# Reading the interface between a minibinder and mycothiol acetyltransferase

The target, bacterial mycothiol acetyltransferase (possibly a single domain of it): MTSTESKPTLASLRASEGRCAPAMFDEIRTLIEEEQARDSSFVRGALLQYLEKLATHAEFVTDLDLDGCRGFVAFYCNDRTTLTLYVTLILVSPAYRRTGLGERLLDATFELARMRGFARCRLEVHSDNRGARDFYSRLGFEPVETGPDIILLERLL

The starting minibinder, 94 residues long: NFFIFVVFKNNLMSSSLAKEIYNIIREYVENGLSKEDLVEFLIEAAEEHEEFTEDFVEEFAEFLELSLKFNGFSDEEAKEIAEYIRKELLEKLQ

The site has three parts. In the middle, binder strand 1 and the loop before it form backbone hydrogen bonds with target F60, T62 and L64. On one flank, binder helix 3 lies against a target helix carrying A108, E111, L112, M115 and R116. On the other, binder helices 1 and 2 meet the target's N-terminal stretch from K7 to R14, and helix 1 also reaches target M24 and L64.

Every structure and every effect on binding described here is computed, and none is measured. Each mutant carries a single substitution and is compared with the current lead, which at first is the starting design.

## The flanking helices

Problem: Is complex formation with the target favoured or disfavoured by E48R, in binder helix 2?

Solution: Neither; predicted formation is essentially unaffected, and the lead stays. Binder E48 forms a salt bridge with target R14, whereas arginine puts a positive charge beside that same residue. The reversal may be tolerated because binder E20 also pairs with target R14, and because surface salt bridges often contribute little.

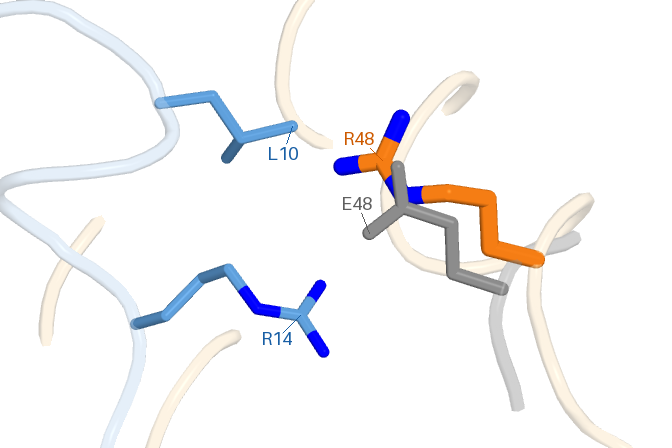
Binder E48R beside target L10 and R14, with the old side chain in gray, the new one in orange and target residues in blue. Here and below, any dashes link polar atoms that lie close in one sampled model; the text goes by what most predictions agree on, which may be fewer bonds.

Problem: Does the E65K mutant, altered in binder helix 3, outperform the current lead at binding?

Solution: No, it is predicted to underperform by a wide margin. Binder E65 rests against target M115, while lysine finds no lasting partner. Nearby, binder E62 loses target L112 and binder L66 loses target E111. Although contacts appear elsewhere, the charge reversal seems to unsettle this helix.

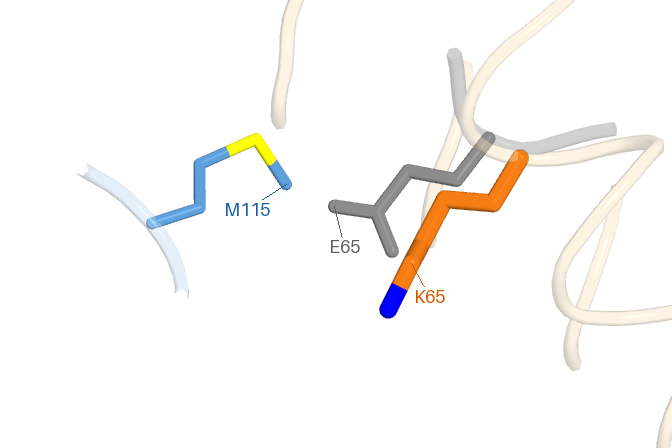
Binder E65K next to target M115.

## The central strand

Problem: Should F5L, in binder strand 1, go into an affinity-maturation round?

Solution: It is optional; modelled binding seems unaffected, and the lead keeps F5. The phenylalanine touches target V61 and A108, and leucine retains only the A108 contact. A smaller hydrophobic side chain appears sufficient for this nonpolar patch.

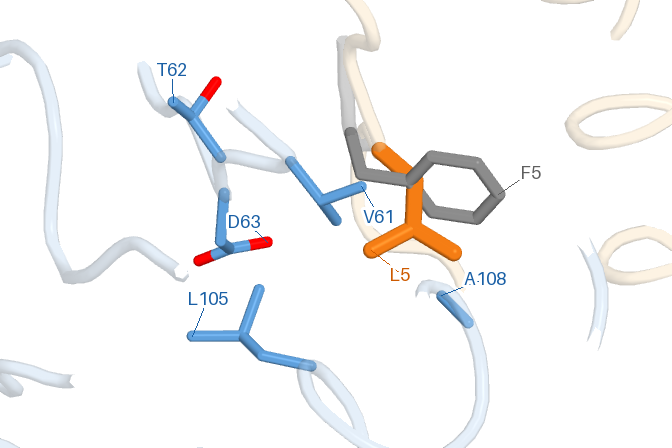
Binder F5L among target V61, T62, D63, L105 and A108.

Problem: Does F5N, at the same position, favour or disfavour the complex?

Solution: It disfavours the complex in the prediction. Asparagine gives up the packing against target V61 and A108, and the residue instead hydrogen-bonds with target T62 and the backbone of L64. Taken with the leucine result, this suggests that nonpolar coverage matters here. New hydrogen bonds often gain little, since they replace bonds to water.

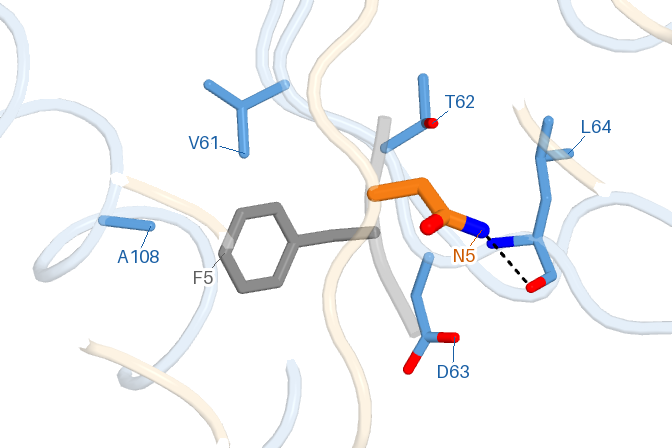
Binder F5N with target V61, T62, L64 and A108.

## Helix 3 against target M115

Problem: Does E65I outperform the current lead?

Solution: No, its predicted binding is far weaker. Isoleucine touches target M115 just as glutamate does, but binder K69 loses that methionine and binder F70 loses target E111. Both isoleucine and lysine remove a negative charge, so the glutamate may help position helix 3, although its direct contact does not show how.

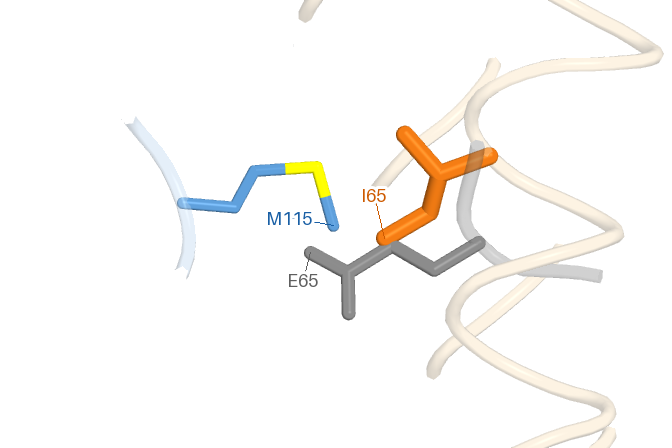
Binder E65I next to target M115.

Problem: Is L66I, one residue along the binder helix, worth taking into affinity maturation?

Solution: No; it is expected to undermine binding. Binder L66 sits against target E111 and M115, and isoleucine keeps both while adding target L112. However, binder K69 stops packing against target E111 and M115. Isoleucine branches closer to the backbone than leucine, which may disturb the fit of the next helical turn.

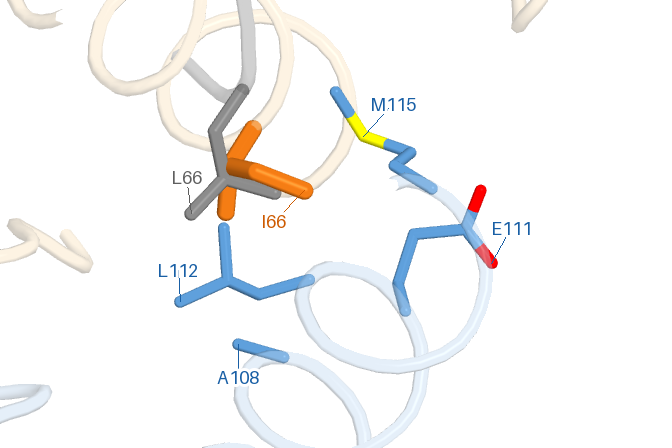
Binder L66I facing target A108, E111, L112 and M115.

Problem: Is complex formation favoured or disfavoured by binder L66Y?

Solution: Disfavoured, according to the prediction. Tyrosine keeps target M115, trades target E111 for L112 and hydrogen-bonds to target R116. Meanwhile, binder E62 comes away from target L112 and binder E65 from target M115. Like isoleucine, the ring seems to gain its contacts at its neighbours' expense.

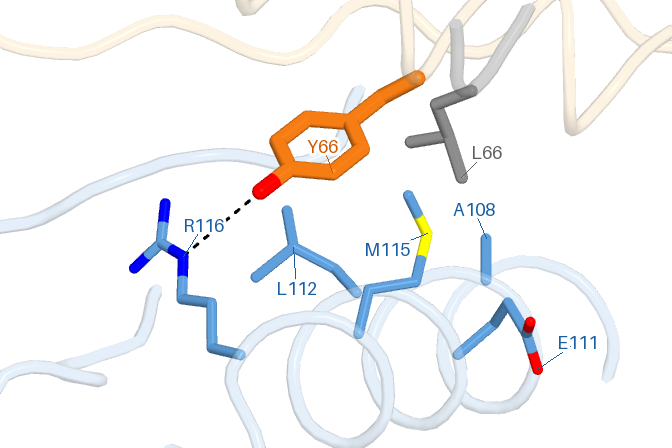
Binder L66Y with target E111, L112, M115 and R116.

## Strand 1 and the start of helix 1

Problem: Does the strand mutant V7W bind better than the current lead?

Solution: No, its computed binding falls far short. Binder V7 touches target L112. Tryptophan preserves that contact, adds target V61 and hydrogen-bonds to target E59, yet binder K69 loses target M115. The bulky indole may be hard to accommodate where the binder's strand and helix 3 converge on the target.

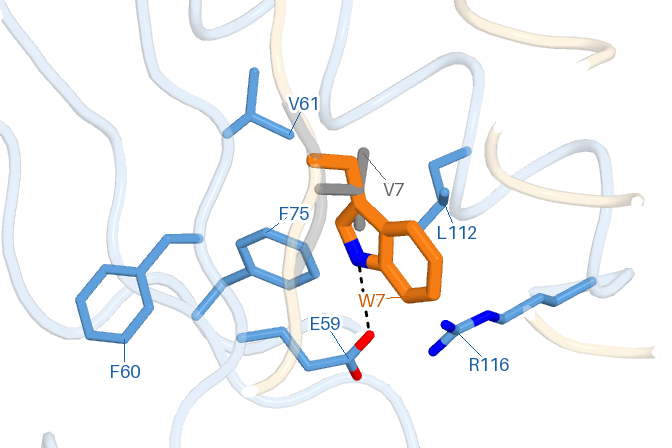
Binder V7W among target E59, V61, F75, L112 and R116.

Problem: Should S15R, in binder helix 1, go into affinity maturation?

Solution: Yes; it is predicted to boost binding, and this mutant becomes the current lead. Serine touches only target M24. The much longer arginine forms a salt bridge with target E27, hydrogen-bonds to the backbone of target D63 and lies against target L64. Binder F8 also gains target T62, and binder K19 gains target A15. Either reach or charge could account for the benefit.

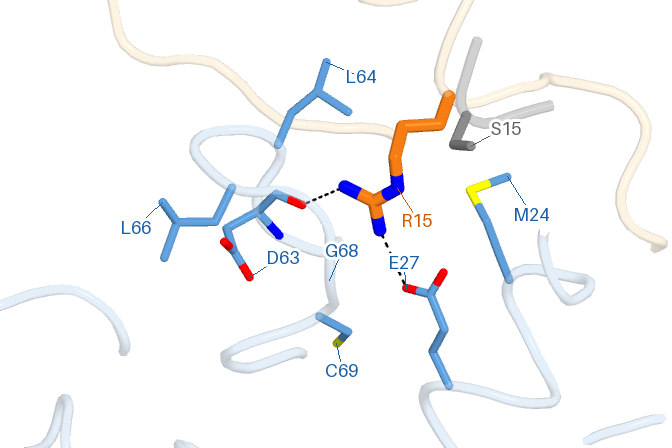
Binder S15R with target M24, E27, D63 and L64.

## Charge and packing on helices 2 and 3

Problem: With R15 now in the binder, does E62L favour or disfavour complex formation?

Solution: It strongly disfavours the modelled complex. Binder E62, in helix 3, touches target L112 and forms a salt bridge with target R116. Leucine contacts target L112 and M115 but cannot pair with the arginine. The binder's N-terminus also rearranges, with I4 losing its backbone hydrogen bond to target L64. The salt bridge may therefore help set the position of the whole binder.

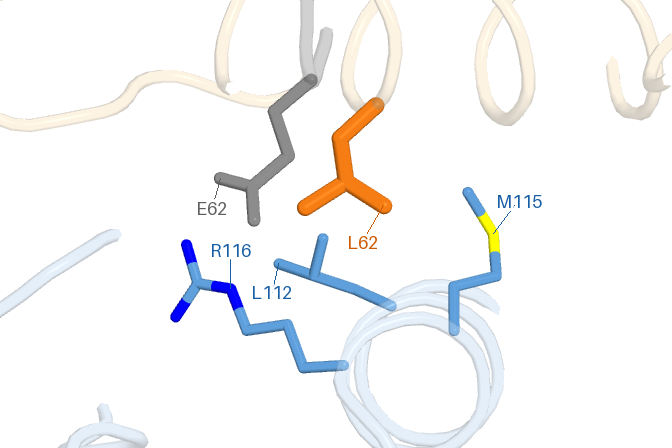
Binder E62L beside target L112, M115 and R116.

Problem: Does D37S, in binder helix 2, outperform the current lead?

Solution: No, the two are predicted to perform alike, so D37 stays. The aspartate lies against target K7 and forms a salt bridge with it, while serine makes no persistent target contact. This charge pair involves a loop near the target's N-terminus, where flexibility and exposure to water may limit its value.

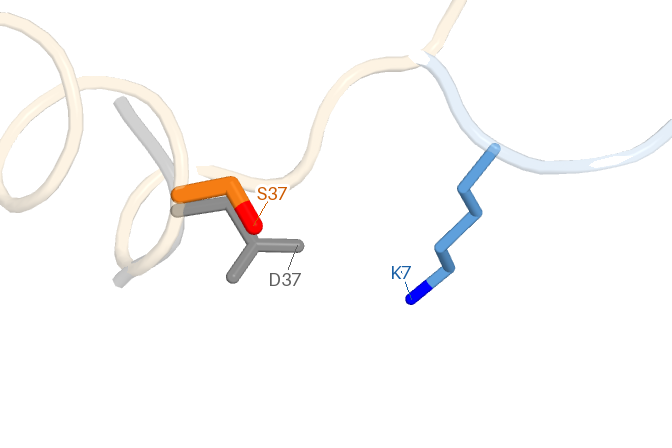
Binder D37S near target K7.

Problem: Does E44L, also in helix 2, belong in an affinity-maturation round?

Solution: It is optional; predicted binding hardly moves, and the lead is unchanged. Glutamate and leucine both rest against target L10. The carbon portion of the glutamate probably supplies enough packing already, leaving little for a more hydrophobic residue to add.

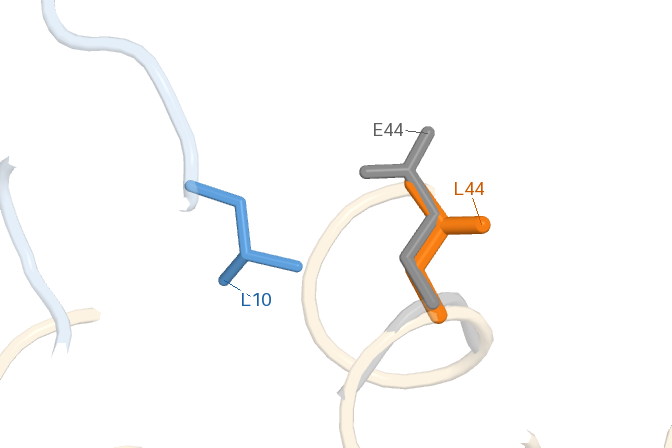
Binder E44L against target L10.

Problem: Is the complex favoured or disfavoured by L66D, back in binder helix 3?

Solution: Heavily disfavoured, by prediction. In the current lead, binder L66 contacts target E111, L112 and M115. Aspartate abandons all of that packing, and its new salt bridge with target R116 comes with a close approach to the like charge of target E59. Together with isoleucine and tyrosine, it suggests that this position needs both leucine's hydrophobicity and its shape.

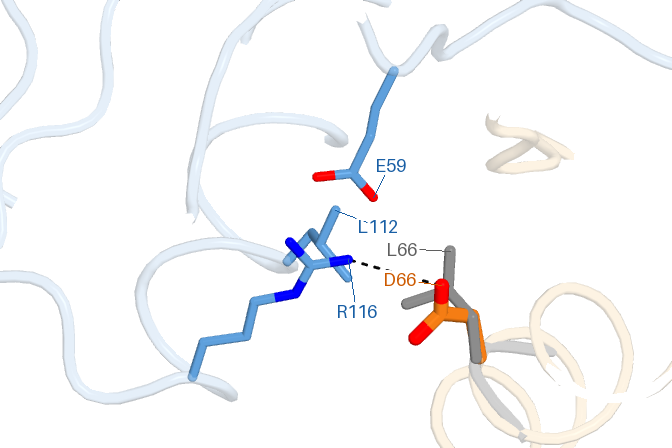
Binder L66D with target E59, L112 and R116, showing the old binder overlaid on the new pose.

## Helix 1 and the loop before it

Problem: Does binder R15M outperform the current lead?

Solution: No, their expected binding is similar, and the lead keeps arginine. Methionine lacks the salt bridge to target E27 and the hydrogen bond to target D63, but it lies along target M24, E27 and L64. The advantage over serine thus probably comes from a long side chain spanning this patch, with positive charge being dispensable.

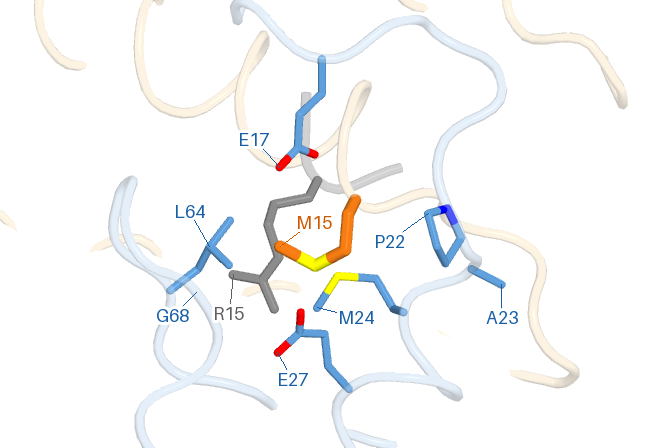
Binder R15M among target E17, M24, E27 and L64.

Problem: Should E20D, further along binder helix 1, be taken into affinity maturation?

Solution: No; it seems to undermine binding in the prediction. Both acids form a salt bridge with target R14, but aspartate, shorter by one methylene group, no longer touches target L10. Binder I4 also loses its packing against target L64, and binder F8 against target T62. Glutamate's length appears to matter even when the charge pair survives.

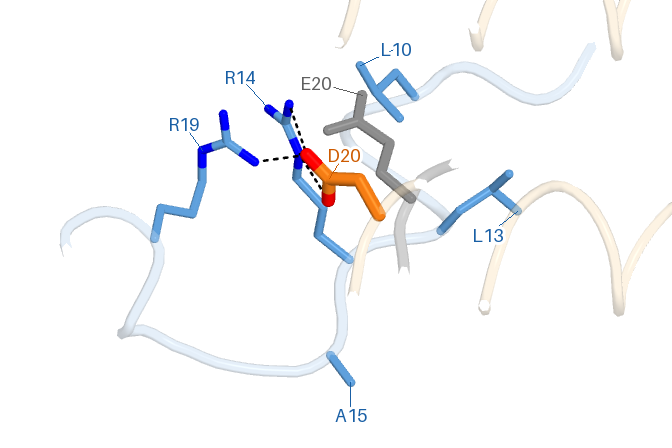
Binder E20D with target L10, L13, R14 and A15.

Problem: Does N11G, in the binder loop after strand 1, favour or disfavour complex formation?

Solution: Neither; computed binding is about the same, and N11 is retained. In the current lead, the asparagine only grazes target A23, M24 and F25, and glycine has no stable contact at all. There seems to be little to lose by removing this side chain.

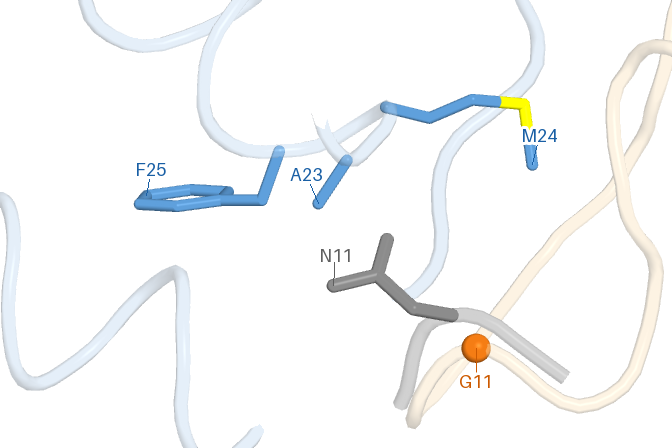
Binder N11G near target A23, M24 and F25.

## Around target L112 and R116

Problem: Does the strand mutant V7M outperform the current lead at binding?

Solution: No, they perform alike in the prediction, so valine stays. In this lead, binder V7 touches target V61, whereas methionine contacts target L112. A slim, flexible side chain can presumably adapt to a space that the rigid tryptophan ring cannot.

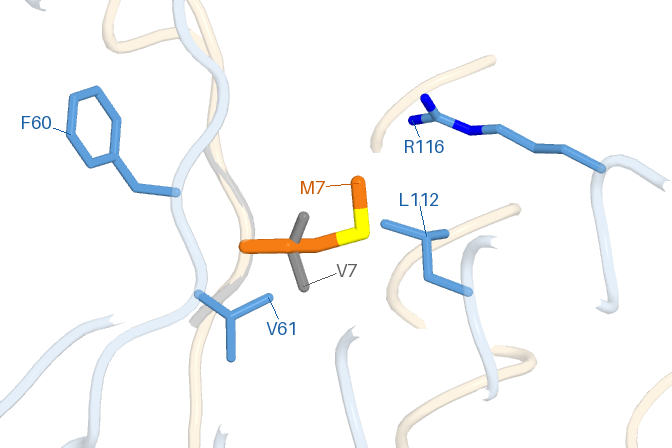
Binder V7M with target F60, V61, L112 and R116.

Problem: Should E59F, in binder helix 3, go into affinity maturation?

Solution: Yes; it is predicted to strengthen binding, and the mutant becomes the current lead. Binder E59 has no consistent target partner, and phenylalanine only brushes target E59 and R116. Binder E62 gains packing against target R116, its salt-bridge partner. Removing an acid near target E59 may help, but such light contacts do not fully explain the gain.

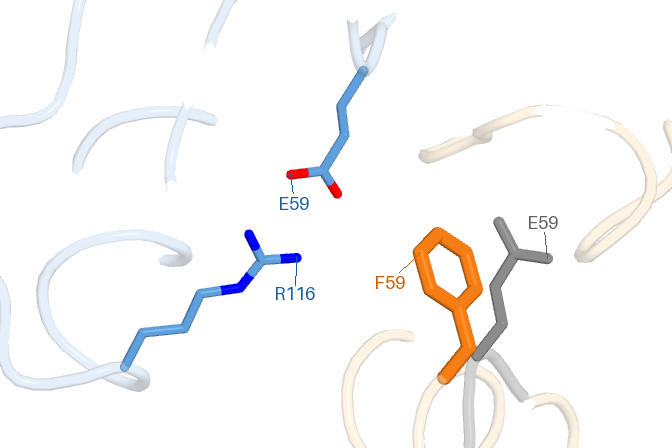
Binder E59F near target E59 and R116.

## The whole interface

The best design overall carries S15R and E59F. It is predicted to bind better than the starting design, and its interface is modelled with confidence.

Its sequence is: NFFIFVVFKNNLMSRSLAKEIYNIIREYVENGLSKEDLVEFLIEAAEEHEEFTEDFVEFFAEFLELSLKFNGFSDEEAKEIAEYIRKELLEKLQ

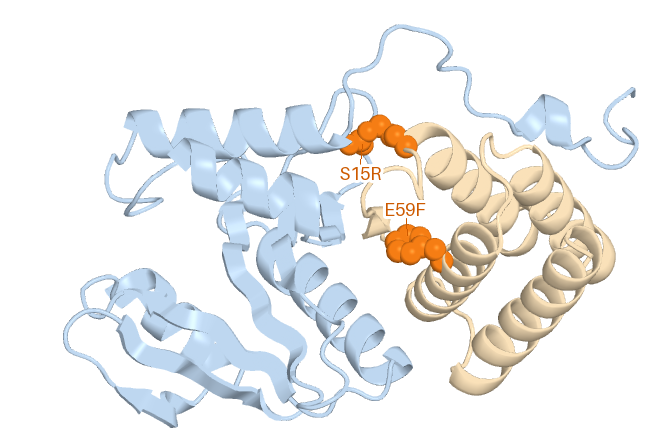
The final complex, with the target in pale blue, the binder in pale orange and the side chains changed by S15R and E59F as orange spheres.

At the centre, the predictions favour a binder strand whose I4, V6 and F8 pair with the backbone of target L64, T62 and F60, with binder F8 also covering target M24, F25 and I28. Those binder residues are untested, so their role is inferred from contacts alone. Binder position 5 suits phenylalanine or leucine over asparagine, and position 7 suits valine or methionine over the much bulkier tryptophan.

In binder helix 1, the predictions reward reach: arginine or methionine at position 15 to span target E27 and L64, and glutamate at position 20 to meet both target L10 and R14. Binder positions 11, 37, 44 and 48 each tolerate the one substitution tried, even where it removes a salt bridge.

Binder helix 3 is the most demanding part. The predictions favour glutamate at position 62 opposite target R116, glutamate at 65 beside target M115, leucine at 66 against target E111, L112 and M115, and phenylalanine over glutamate at 59. They argue against exchanging the acids at 62 and 65 for hydrophobic residues, reversing the charge at 65, or putting an acidic, aromatic or differently branched side chain at 66.